# Nanobody mutations against a LuxR family regulator

An arginine stands at the end of a helix, a positive charge beside a largely hydrophobic patch. It belongs to our target, a putative LuxR family transcriptional regulator from Cyanophyceae.

Target sequence: MAQPGPAFPGPSPAFSPGVSAAGTPPVATPAEARVLGLVCRGHSNRDIATALVVSVRTVESHISSLLAKTGCRNRTQLLIWALSAE

Starting nanobody: QVQLQESGGGLVQPGGSLRLSCAASGFTSDRYIDSWVRQAPGEGREWVSDIFRGRGIIFYADSVKGRFTIARDNVKNTLYLLMDSLKSDDTAVYYCARFELQLGEGVTVREHWGQGTQVTVSS

Modelled complex:
Amino acid sequence: MAQPGPAFPGPSPAFSPGVSAAGTPPVATPAEARVLGLVCRGHSNRDIATALVVSVRTVESHISSLLAKTGCRNRTQLLIWALSAE
Amino acid sequence: QVQLQESGGGLVQPGGSLRLSCAASGFTSDRYIDSWVRQAPGEGREWVSDIFRGRGIIFYADSVKGRFTIARDNVKNTLYLLMDSLKSDDTAVYYCARFELQLGEGVTVREHWGQGTQVTVSS
């Protein structure tokens, strides 16, 4: 019944959250999402720990959780997974 | 040769809306994340939102969730930030950034930044 909200001038399919199989949201916590964003912006675990005011061990724990949720085997694969087209 | 150029900033009253644009040119890769980052006077840079080119994953900072919408037009290679319900705390220079995957001898990310556009929310 509900009509989607007003269209932006010139929206693209890649813009529409949750409508593409390629854009299926991960079950990431807010903390994990912050870590993923920082990984994808090229930050080291040490840089991430500094930015979030947490220990490196905490960052590693969040990355481990992200690996489990995405099926990636390591941080490098996670980075490639996140930034690549499906 | 690559360039990110922001536009659409300005002066707006509290509760108002603005749409920022970031035109990207000279880029040849489709393996990147685009971000909006803001910097208030005398403050460090604060991450606002991410959008992944390939997977369409979108993240927002808690401070803007529900009020801001990030969007991307892949044909025009243009990133947008639709800002609604603006507050004085949103006053800042807004930068767009692109973080490109680099696959060579190792796996790295190359960052590119625009020059910024001023948003002022005056009470």

All structures here are predicted, and every binding outcome is computed from their interfaces rather than measured. Numbering runs sequentially along each chain, without an antibody scheme. Each design is made from, and compared with, the best so far: the incumbent. Mutations are always in the binder.

1. Q: Phe52 in CDR2 rests against target Cys40, Ala82 and Leu83. What does Phe52 to Tyr do? A: Predicted binding stays about level, and the incumbent remains. In a shifted pose, tyrosine keeps the first two contacts and loses the third, so its hydroxyl seems to offer no net advantage.

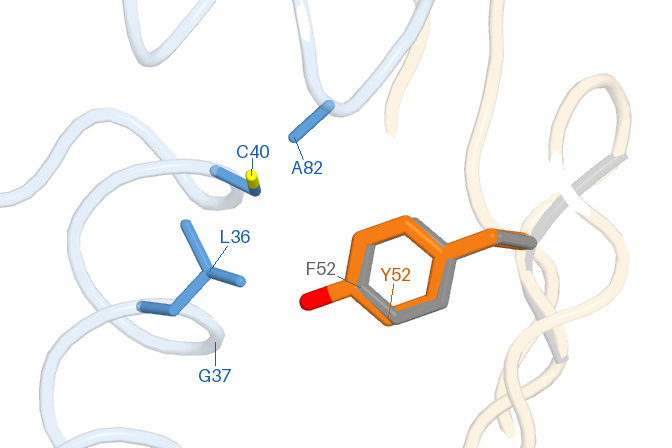
Phe52 to Tyr near target Cys40 and Ala82, with the old side chain gray, the new one orange and target residues blue. Only one of the repeated predictions is pictured each time, with dashes for its possible hydrogen bonds; the text counts only contacts that most of the models share.

2. Q: Arg31 in CDR1 touches target Ser84. How does Arg31 to Ile fare? A: It is predicted to diminish binding, and no reliable pose emerges. A short hydrophobic side chain may be a poor partner for this polar loop residue.

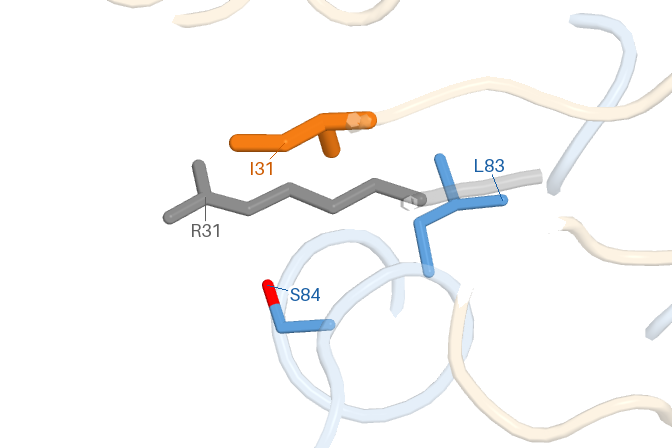
Arg31 to Ile beside target Leu83 and Ser84.

3. Q: Asp50 in CDR2 forms a salt bridge with target Arg41, our opening arginine. What follows from Asp50 to Leu? A: Predicted binding diminishes, with the binder's placement uncertain. Leucine has a similar shape but no charge, which points to the missing salt bridge.

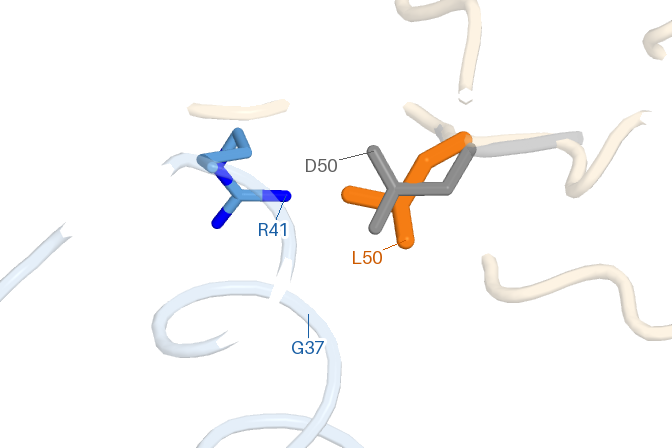
Asp50 to Leu near target Gly37 and Arg41.

4. Q: In CDR2, Arg55 contacts target Trp81 and Ala82, hydrogen bonding to the former's backbone, and Phe59 touches target Ala33. Leu101 in CDR3 meets target Leu79, Ile80 and Leu83. What about Arg55 to Met, Phe59 to Glu and Leu101 to Ile together? A: The combination is predicted to diminish binding sharply. It yields no dependable pose, and we cannot divide the blame between lost hydrogen bonding and altered packing.

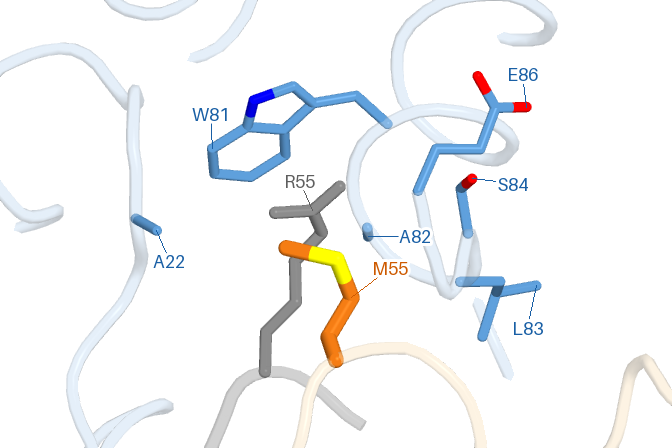
Arg55 to Met near target Trp81, Ala82 and Ser84.

5. Q: Asp50 pairs with target Arg41, Gly56 in CDR2 has no steady partner, and Val107 in CDR3 touches target Thr76 and Ile80. Suppose we combine Asp50 to Ser, Gly56 to Ile and Val107 to Ile? A: Modelled binding diminishes greatly, leaving the pose unresolved. Losing the salt bridge is a plausible cause, though the other mutations may contribute.

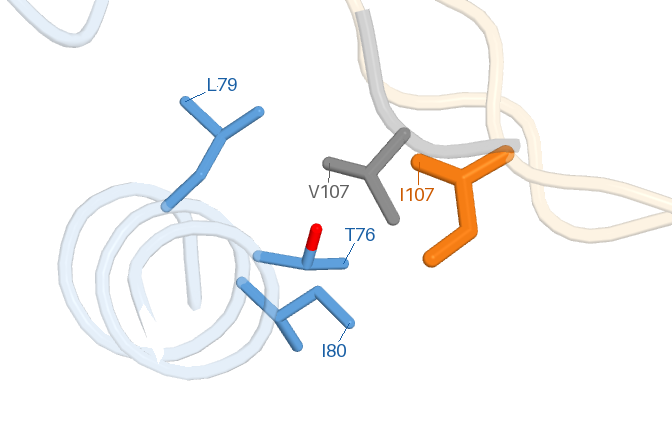
Val107 to Ile beside target Thr76, Leu79 and Ile80.

6. Q: Ser35 in CDR1 grazes target Arg41, Phe52 meets target Cys40, Ala82 and Leu83, and Phe59 meets target Ala33. What comes of Ser35 to Ile, Phe52 to Tyr and Phe59 to Arg? A: They are predicted to diminish binding severely, with no trustworthy pose. Tyr52 alone is neutral, so suspicion falls on the other two or on the combination.

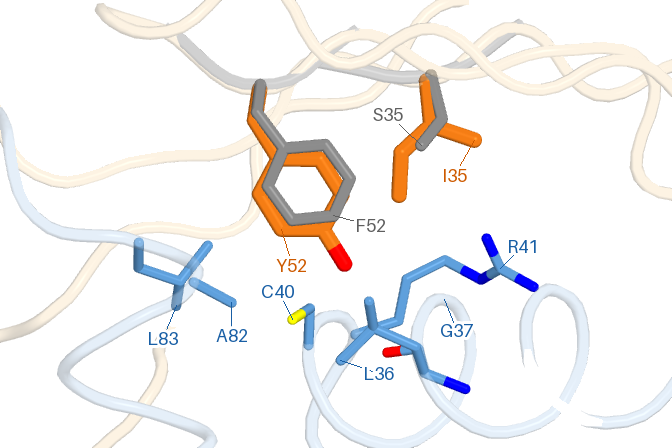
Phe52 to Tyr and Ser35 to Ile near target Cys40, Arg41, Ala82 and Leu83.

7. Q: Return to Arg31, which lies against target Ser84. What does Arg31 to Thr do? A: Expected binding diminishes, and the pose is uncertain. Both a polar and a hydrophobic replacement fall short, suggesting that arginine's reach or charge matters.

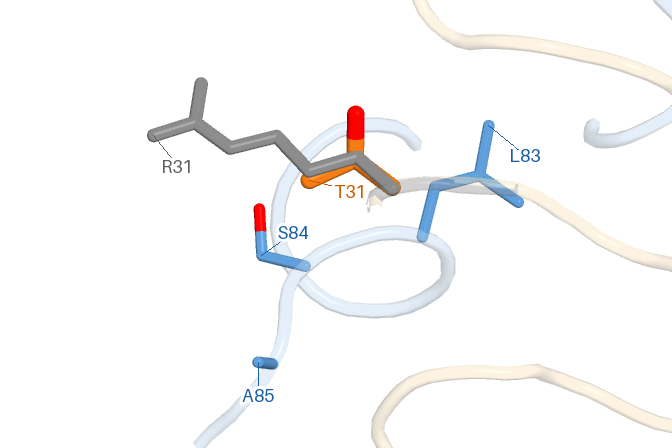
Arg31 to Thr beside target Leu83, Ser84 and Ala85.

8. Q: The Phe52 ring still sits on target Cys40, Ala82 and Leu83. How about Phe52 to Thr? A: This is predicted to boost binding and becomes the incumbent. Threonine only brushes target Ala82 and Leu83, but the pose moves and binder Arg31 gains contact with target Leu83. A smaller residue may let its neighbors settle more favorably.

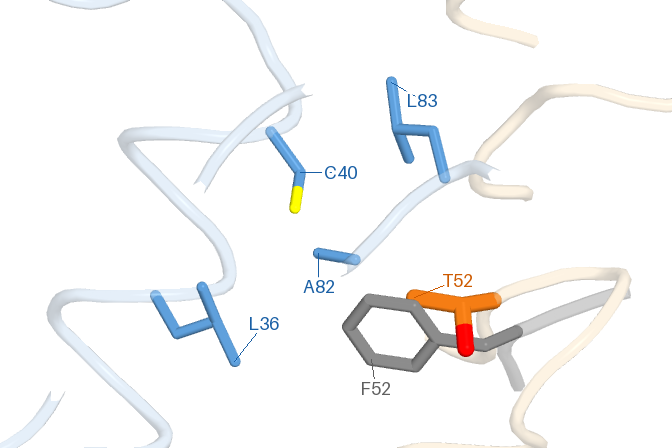
Phe52 to Thr among target Leu36, Cys40, Ala82 and Leu83.

9. Q: Ile57 in CDR2 leans on target Trp81. What happens with Ile57 to Leu? A: A large boost in predicted binding makes this the incumbent. Leucine touches target Phe15, Trp81 and Ala82, and in the adjusted pose binder Arg55 hydrogen bonds to the backbone of target Ser84. Moving the side chain's branch outward probably improves the hydrophobic fit.

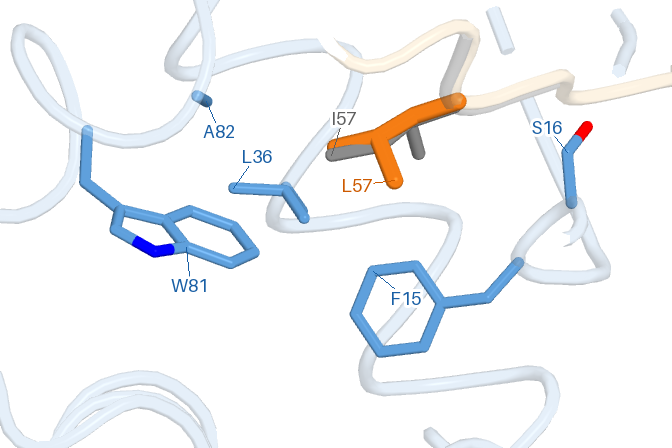
Ile57 to Leu near target Phe15, Trp81 and Ala82.

10. Q: Asp30 in CDR1 scarcely reaches target Leu83. What is the effect of Asp30 to Ile? A: Predicted binding is essentially unchanged, so Asp30 stays. Although the pose shifts, isoleucine makes the same glancing contact, probably too peripheral to matter.

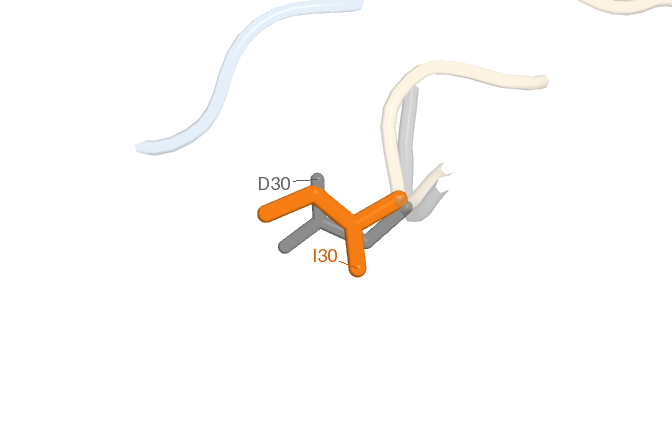
Asp30 to Ile, with no target residue close enough to draw.

11. Q: Phe99 in CDR3 lies against target Arg41. How does Phe99 to Tyr compare? A: Modelled binding holds steady, as does the incumbent. The contact survives a shift in pose, suggesting that either aromatic ring serves.

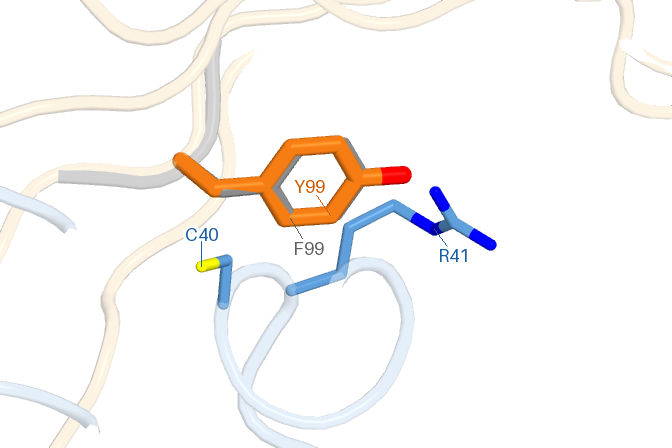
Phe99 to Tyr beside target Cys40 and Arg41.

12. Q: Asp50 bridges to target Arg41, Thr52 brushes target Ala82 and Leu83, and Val107 contacts target Thr76 and Ile80. What do Asp50 to Gln, Thr52 to Met and Val107 to Leu do together? A: They are predicted to diminish binding greatly, and no clear pose results. Lost charge and added bulk are both possible causes, which this design cannot separate.

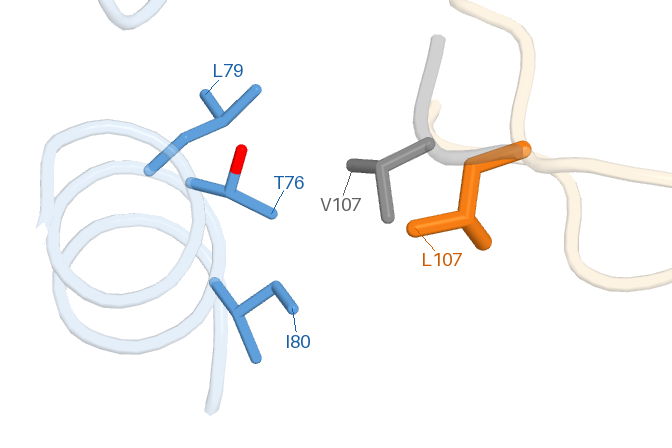
Val107 to Leu near target Thr76, Leu79 and Ile80.

13. Q: Val109 in CDR3 sits against target Arg41, Gly42 and Leu79. What about Val109 to Gln? A: Predicted binding diminishes steeply. Glutamine hydrogen bonds to the backbone of target Cys40 but leaves target Leu79. As the pose moves, binder Thr52 and Gly54 gain bonds to the target backbone, while Arg55 loses target Ser84 and Glu86, and Val107 loses target Ile80. The new hydrogen bonds apparently cannot repay these losses.

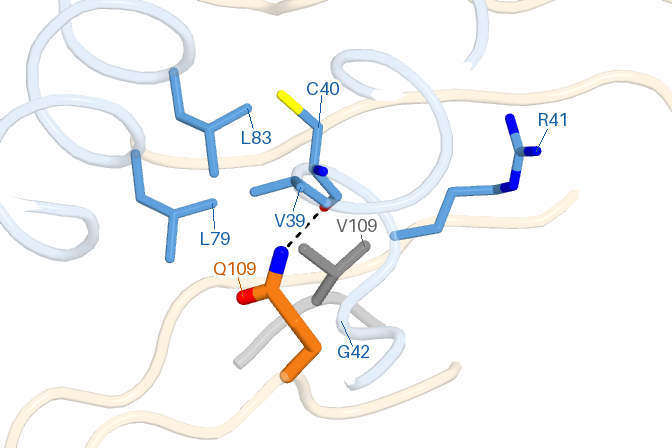
Val109 to Gln among target Cys40, Arg41, Gly42 and Leu79.

14. Q: Ile33 in CDR1 contacts target Cys40 and Leu83. Where does Ile33 to Ser lead? A: The mutation is predicted to diminish binding. Serine hardly reaches either residue, and the shifted pose costs binder Arg55 its bond to target Ser84. This nonpolar spot likely needs hydrophobic bulk.

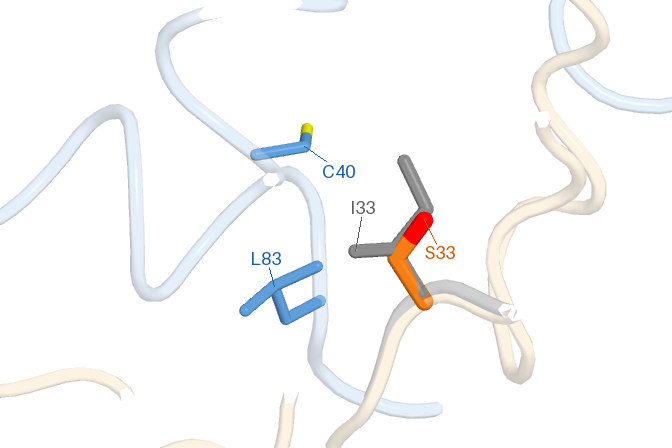
Ile33 to Ser beside target Cys40 and Leu83.

15. Q: Ile58 in CDR2 has no consistent target contact. What does Ile58 to Phe bring? A: Computed binding is much the same, and the incumbent stands. In a changed pose, the ring meets target Ala22, Gly23 and Pro25, and binder Arg72 forms a backbone hydrogen bond with target Ser20. These added contacts do not explain the flat result.

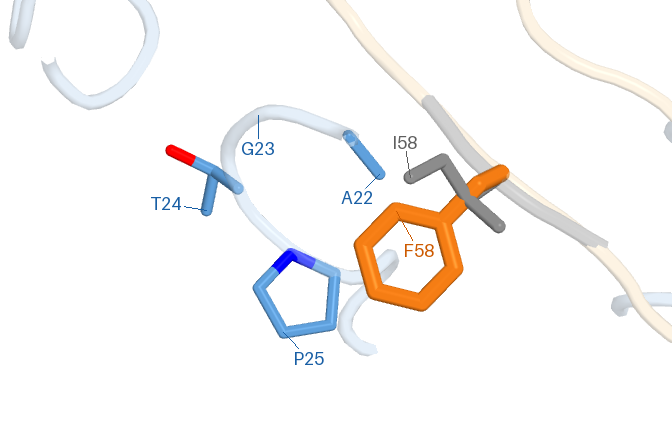
Ile58 to Phe near target Ala22, Gly23, Thr24 and Pro25.

16. Q: Asp50 still holds its salt bridge to target Arg41. What follows from Asp50 to Tyr? A: Binding is predicted to diminish drastically, with no reliable placement. As with leucine, the charge is gone, and the large ring may also crowd the site.

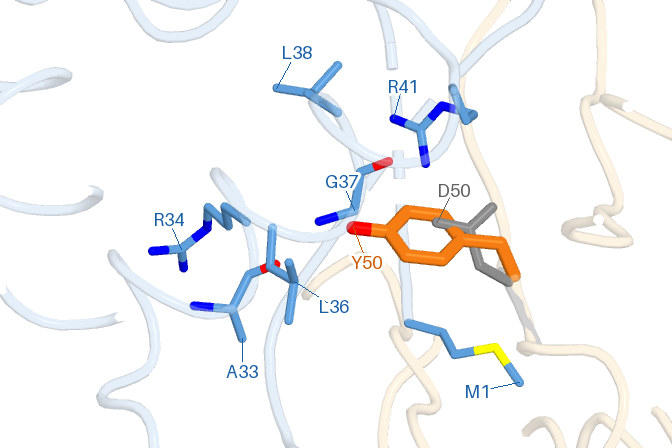
Asp50 to Tyr near target Arg34, Gly37 and Arg41.

17. Q: Arg53 in CDR2 lacks a steady partner, Phe99 touches target Arg41, and Val109 meets target Arg41, Gly42 and Leu79. How do Arg53 to Ser, Phe99 to Tyr and Val109 to Ile fare? A: Together they are predicted to boost binding, and all are kept. Ser53 hydrogen bonds to the backbone of target Leu83, Tyr99 retains target Arg41, and Ile109 touches target Gly42. The shifted pose adds hydrogen bonds from binder Arg31 to target Ser84 and from Thr52 to the backbone of target Ala82, while binder Ile33, Leu101 and Leu103 lose some packing. The new bonds may outweigh those losses, but no single mutation can take the credit.

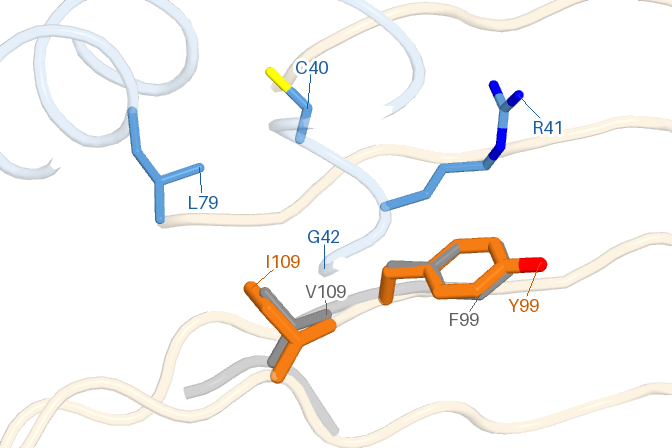
Val109 to Ile and Phe99 to Tyr near target Cys40, Arg41, Gly42 and Leu79.

Design 17 is the best overall, with predicted binding far above that of the start. It carries Phe52 to Thr, Arg53 to Ser, Ile57 to Leu, Phe99 to Tyr and Val109 to Ile.

Final sequence: QVQLQESGGGLVQPGGSLRLSCAASGFTSDRYIDSWVRQAPGEGREWVSDITSGRGLIFYADSVKGRFTIARDNVKNTLYLLMDSLKSDDTAVYYCARYELQLGEGVTIREHWGQGTQVTVSS

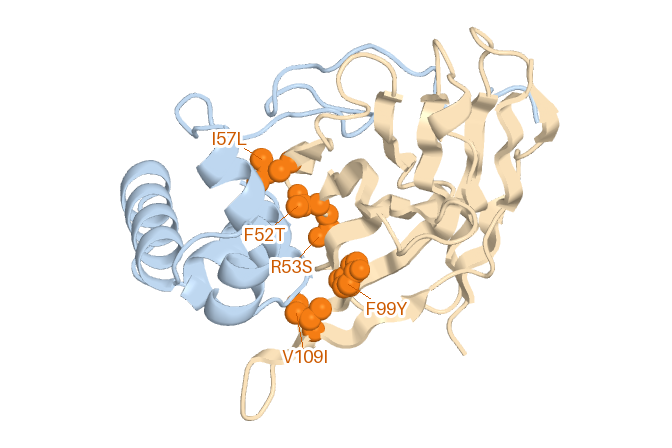
The final complex, with the target pale blue, the binder pale orange and side chains that differ from the start as orange spheres.

What, then, does this target want? Around target Arg41, the predictions favor a salt bridge from binder Asp50, flanked by Trp47 and either Phe or Tyr at 99. They favor aliphatic side chains at binder position 33 against target Cys40, at 109 beside target Gly42, and especially leucine at 57 against target Trp81 and Ala82. Binder Phe59 and Leu101 add packing, though neither is tested alone. Along target Trp81 to Ser84, the favored design supplies hydrogen bonds from small polar residues at 52 and 53 and long arginines at 31 and 55.

The predictions argue against removing the binder's charge at 50, shortening Arg31, or putting serine at 33 or glutamine at 109. Extra contacts alone, as at binder position 58, need not boost predicted binding.